Designing a minibinder for a histidine-containing phosphotransfer protein from Triticinae

Our target is a histidine-containing phosphotransfer protein from Triticinae: MFLHEADMMLNDITSLMNLPVVDFEMVGELVHQLKACSSSVGARKVNLACVHFQQFYEGKSKERCLMALNVLRNEFYDVRDRLQTIMQVASYVPMLAFD

The starting minibinder has this sequence: MSDLPPSSPKEFYLFLVDLYLGALAVGIKKFKNNPKIGKEFKRLYSKLKSLAKKLTSADDEDEDDEEFYEKIFDKLDKITDELIEVIEEIL

The predicted pose of the binder on its target:
Amino acid sequence: MFLHEADMMLNDITSLMNLPVVDFEMVGELVHQLKACSSSVGARKVNLACVHFQQFYEGKSKERCLMALNVLRNEFYDVRDRLQTIMQVASYVPMLAFD
Amino acid sequence: MSDLPPSSPKEFYLFLVDLYLGALAVGIKKFKNNPKIGKEFKRLYSKLKSLAKKLTSADDEDEDDEEFYEKIFDKLDKITDELIEVIEEIL
């Protein structure tokens, strides 16, 4: 469930960051949770992007947090796409056996 | 498919390698009468066994191991690309 949970967290972070008034406490909590998830699967670039985001939300700079969020989203989508491909190919090889 | 959370990167990547090993074992059996395809599946299976050996001997106490697991992930990507090429030869 790592991919589903992480995707939901990113969507929530994005939604919160696009509100007129940003709840930086809630955003910070979600990023902390996402960082923990990324660490358990060794997604180094996602983890580093979370750390970088955390530095900016402590300063409550909406603009810098949004820039860091774009990096975080890109790193997560790269990991997600690579993992989805691995699983799709793993499923496809046995399917060929029933041809 | 990944509804069990991994407790460590080591367990996570061993799960992925085991997934591929199982798939390739089926492919090797099915294509035993096709020397080209069978040879390619056996070659990729051997690469995955080597990767499993590296993962089994890995120490998961070191935080610098993130670079190690990134390299593992990159190797899985390359094996995936090679496997896709073999699949395209079947189709």

Every structure and effect described here is a computational prediction, and none has been confirmed by experiment.

We begin with the starting binder as the reference and make the edits F12W, E70Q and L91Y. Together they are predicted to impair binding severely. In the reference, the binder's F12 rests against target V41 and L83, E70 forms a salt bridge with target R44, and L91 touches target Y92. The edits enlarge a ring and remove a charge, but the new design cannot be placed reliably, so we cannot tell which contact suffers.

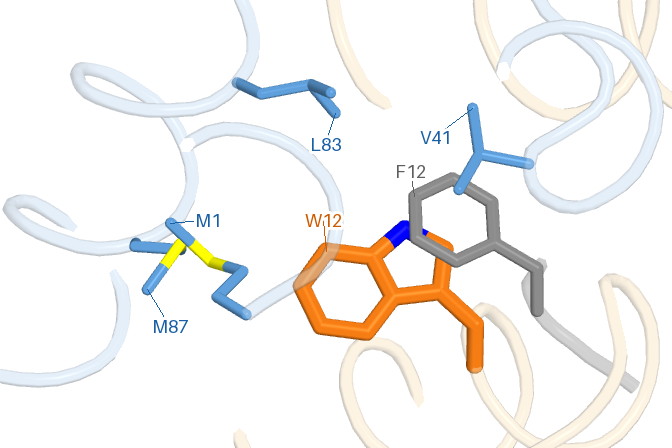
F12W beside target M1, V41, L83 and M87, with the old side chain in gray, the new one in orange and target residues in blue. These views use one predicted model apiece and draw its polar contacts as dashes; the text counts only contacts that most of the models share.

Next come K30F, E67R and F73Y, which are predicted to destabilize the complex greatly. Again there is no trustworthy pose. F73, on the binder's fourth helix, normally lies among target V79, R82, L83 and I86, a largely greasy patch that may not welcome a hydroxyl. But R67 also puts a positive charge near target R44, and K30, which touches target A97, is replaced too.

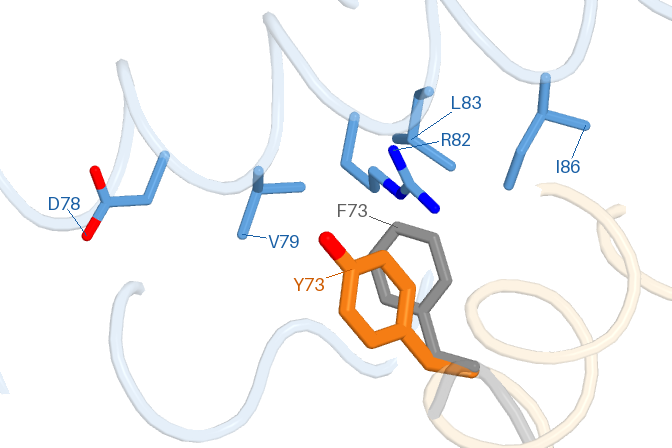
F73Y with target D78, V79, R82, L83 and I86.

With D3E and Y20L, predicted binding is essentially unchanged, and we keep the reference. Y20, on the binder's first helix, covers target I86, V89 and A90. Leucine holds on to I86 and A90, while binder T80 picks up target T85 and I86, perhaps making up the difference. Position 3 goes from grazing target M1 to having no lasting contact.

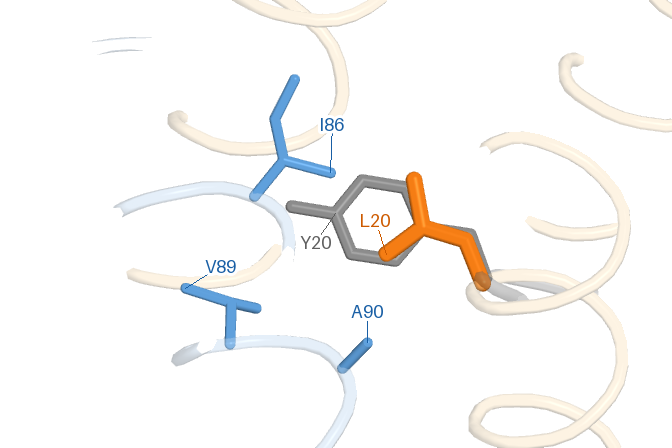
Y20L with target I86, V89 and A90.

The combination of S2D, E70F and L83E is predicted to impair binding. F70 trades the salt bridge for packing on target S39, G42, A43, R44 and N47, and binder D74 now pairs with R44. E83 still touches target V89 but loses V93, and binder P9 and F12 both leave target V41. Position 2 only loses a faint contact. A charge beside valine and a shifted first helix may outweigh what the new ring gains.

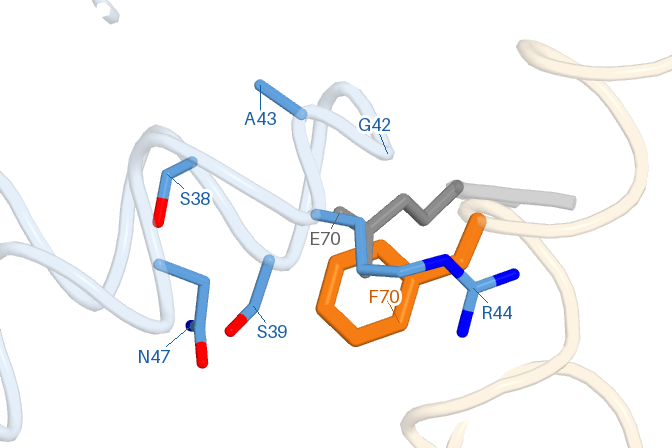
E70F with target S38, S39, G42, A43, R44 and N47, the old binder overlaid on the new pose.

Now consider L16N with Y20F, a pair predicted to impair binding sharply. Binder L16 lightly touches target L83, I86 and M87, whereas asparagine only brushes M87. F20 keeps I86 and A90, and binder F73 loses I86. Since leucine at 20 has the same contacts and is tolerated, suspicion falls on the polar N16 in hydrophobic surroundings, although that edit is never tested alone.

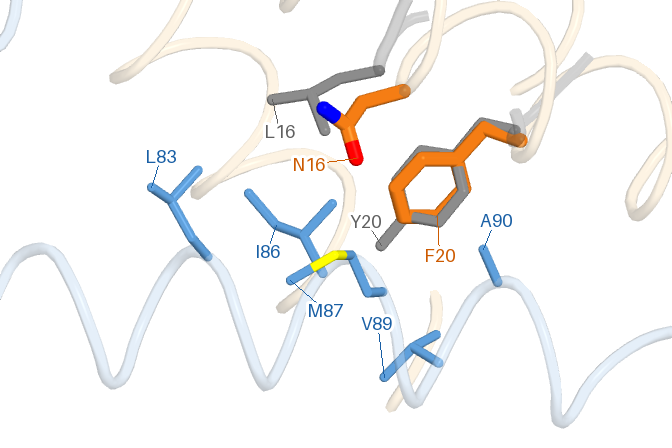
Y20F and L16N with target L83, I86, M87, V89 and A90.

The next design carries S2P, V26K, F31N and F41Y, and it is predicted to stabilize the complex. At the end of the binder's first helix, F31 leans on target L96; asparagine instead hydrogen bonds to the backbone of L96 and F98. A small amide suits such a loop, whose backbone groups are free to take partners. Binder Y41 settles against target V93, K26 keeps the contact with P94, and P2 has no steady partner. Binder K30 and I37 also gain target M95 and F98, while I87 and L91 let go of Y92. The credit belongs to the set, and this design becomes the reference.

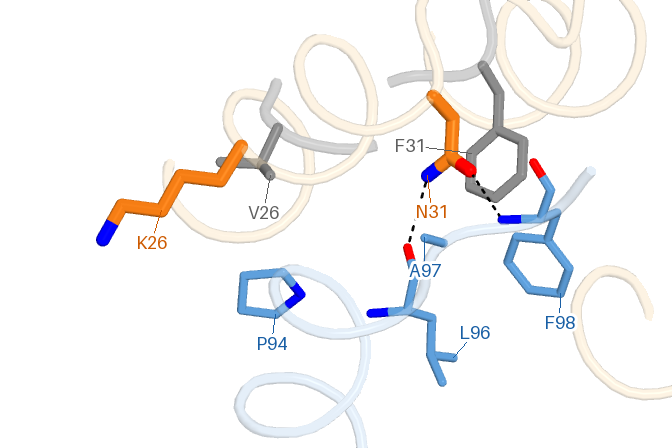
F31N and V26K with target P94, L96, A97 and F98.

From there, Y13H, A23I and L24E are predicted to destabilize the complex severely. Binder Y13 hydrogen bonds to the backbone of target V41, A23 nestles against A90, V93 and P94, and L24 grazes V93. Isoleucine may crowd that site, and glutamate is a poor match for valine, but without a dependable pose these remain guesses.

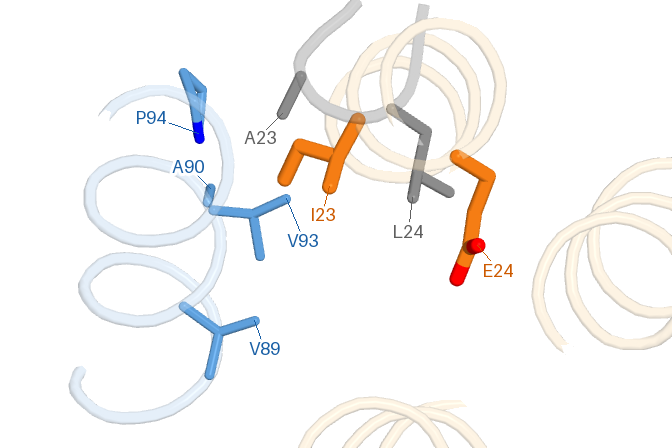
A23I and L24E with target V89, A90, V93 and P94.

We turn to P6A, S8T, A23S and Y41F, which are predicted to impair binding. Binder S23 gains a hydrogen bond to the backbone of target A90 but stops packing on V93. F41 still touches V93, T8 still grazes S40, and A6 loses proline's light touch on S40 and V41. Binder K30 swaps target M95 for a backbone bond to P94. Extra hydrogen bonds evidently do not guarantee a gain, perhaps because they cost packing here.

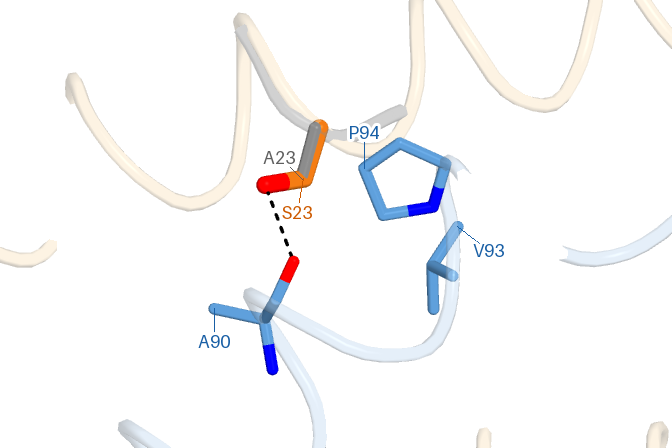
A23S with target A90, V93 and P94.

Making S7K and E67L is predicted to improve binding. Position 7, in the binder's opening loop, has no stable target contact before or after. On the fourth helix, E67 both packs and pairs with target R44, and leucine keeps only the packing. Arginine's hydrocarbon stem can suit leucine, and binder E70 still supplies a negative charge, but the contacts do not really explain the gain. Both edits join the reference.

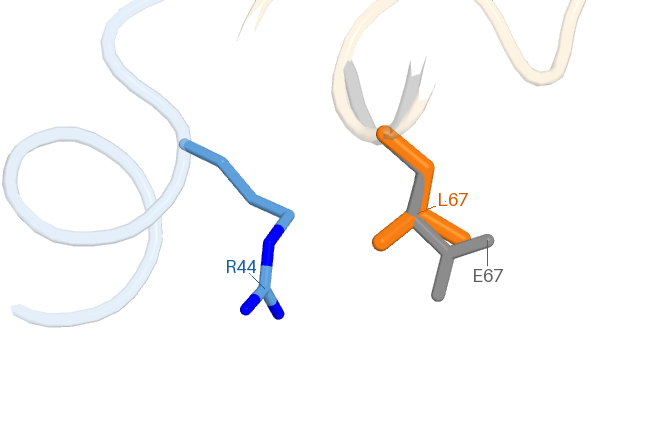
E67L with target R44.

For N31Y and L83P, the prediction is a large impairment of binding. Binder Y31 only skims target L96, the backbone hydrogen bonds made by N31 are gone, and binder N34 loses its own bond to target F98. P83 gives up firm packing on target V89, and proline also tends to disrupt a helix. Either edit could account for the loss.

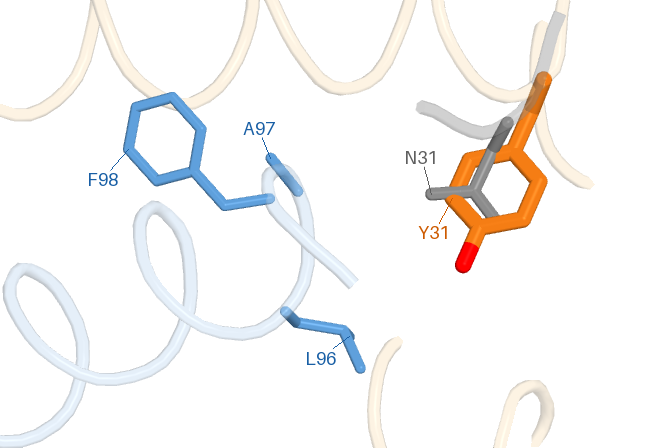
N31Y with target L96, A97 and F98.

Y20W and N34S together are predicted to destabilize the complex. Like Y20 in the current reference, W20 hydrogen bonds to the backbone of target I86 and covers I86, V89 and A90. Binder S34 likewise preserves the bond to the backbone of target F98. With the same partners on both sides, the contacts leave this result unexplained.

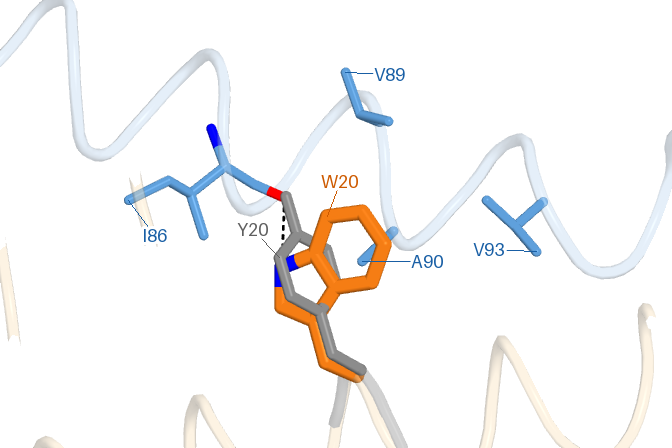
Y20W with target I86, V89, A90 and V93.

Take D3E, K30F, Y69E and E70V, a set predicted to impair binding heavily. Binder V70 has no lasting contact, so the salt bridge to target R44 disappears, and L67 slips off R44 too. F30 touches target P94 in place of M95 and A97. E69 moves closer to target G42, and position 3 stays marginal. Losing the hold on R44 is a plausible cause, though both designs containing K30F fare very poorly.

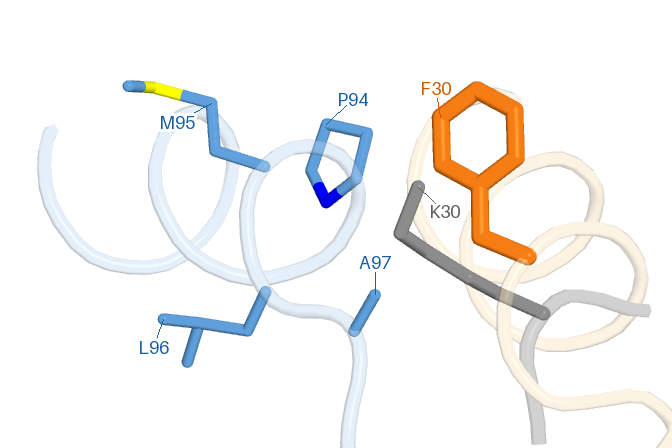
K30F with target P94, M95, L96 and A97.

A design with D3V, F12W, L67W and F73Q is predicted to destabilize the complex greatly. Binder W12 retains target V41 and L83, W67 adds L48 to R44, and V3 has no steady partner. The conspicuous change is at 73, where glutamine loses target V79 and only skims R82, L83 and I86. Binder D74 also loses its salt bridge to R82. This suggests the patch needs phenylalanine's broad nonpolar face.

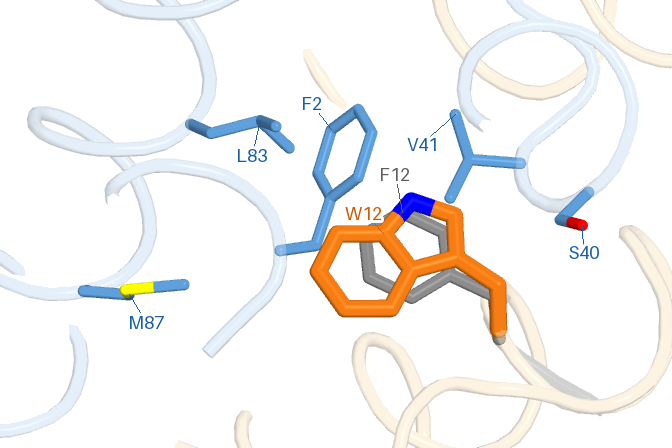
F12W with target F2, S40, V41, L83 and M87.

Next, L16W, N34V and D74Q are predicted to impair binding severely. Binder W16 presses on target I86, while F73 loses V79, perhaps displaced by the added bulk. V34 touches target D99, but its side chain cannot hydrogen bond, and the link to the backbone of F98 goes. Neutral Q74 drops the salt bridge to target R82. The new packing apparently fails to repay these losses.

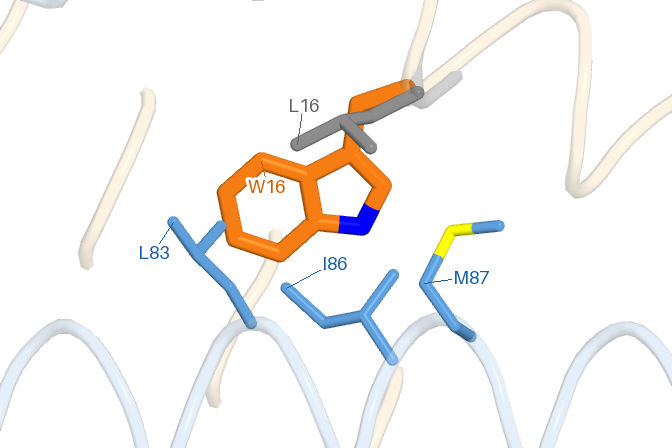
L16W with target L83, I86 and M87.

With E66M and E70G, the complex is predicted to be destabilized. M66, in the binder loop before the fourth helix, extends the contact with target R44 to include N47. Glycine at 70 only grazes target V41 and G42, the salt bridge is lost, and binder L67 leaves R44. The missing charge is a likely contributor, and glycine may also loosen the helix.

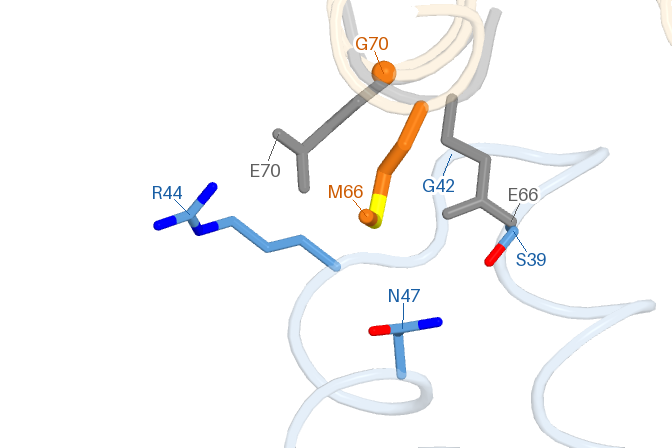
E66M and E70G with target S39, G42, R44 and N47, the old binder overlaid on the new pose.

The edits P5N, Y13F and E70D are predicted to improve binding. Binder D70 keeps the salt bridge to target R44 and now packs against it too, so the shorter acid may hold the arginine more snugly. F13 gives up the hydrogen bond to target V41, and N5 exchanges packing on target F2 for a faint touch on M1. The contacts point toward D70, though no design isolates it. All these edits are carried forward.

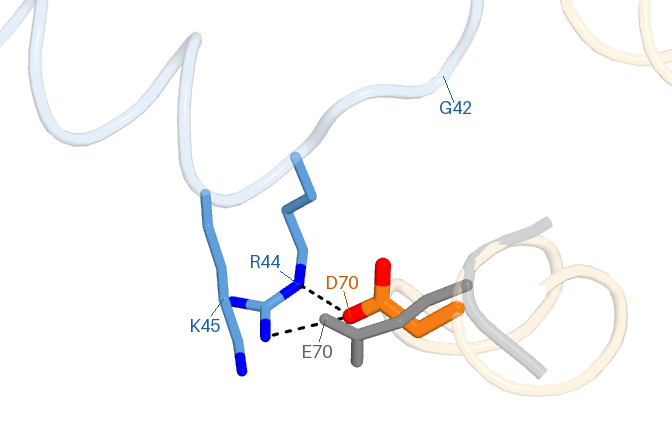
E70D with target G42, R44 and K45.

That design is the best overall and is predicted to bind far better than the start, with a confidently modelled interface. It combines S2P, P5N, S7K, Y13F, V26K, F31N, F41Y, E67L and E70D.

Its sequence is: MPDLNPKSPKEFFLFLVDLYLGALAKGIKKNKNNPKIGKEYKRLYSKLKSLAKKLTSADDEDEDDELFYDKIFDKLDKITDELIEVIEEIL

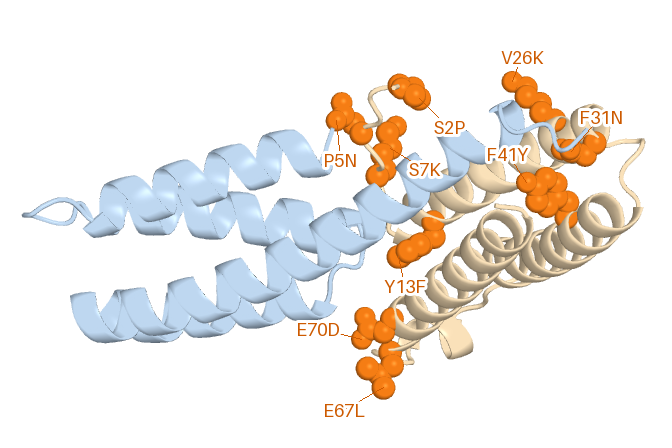
The whole final complex, with the target in pale blue, the binder in pale orange and side chains that differ from the start as orange spheres.

So what does this target want? The predictions favor a hydrophobic face along its helix from V79 to V93. The binder supplies phenylalanine at 12 and 73, leucine at 16, 19 and 83, a small alanine at 23, and tyrosine at 20, where leucine is also tolerated. Binder P9 covers target S40 to G42, and Y41 meets V93.

Around that face, the predictions favor acids facing the target's arginines: D70 for R44, with L67 alongside, and D74 and D77 for R82. At the target's tail, they favor small polar side chains, N31 and N34, that bond to the backbone of L96 and F98, with K30 lying against M95.

They disfavor designs that remove the charge at 70 or 74, put polar groups at 16, 23, 73 or 83, insert proline into the fourth helix, or add bulk at 12, 16, 20, 23 or 30. Because the edits always come in groups, each of these preferences is an inference.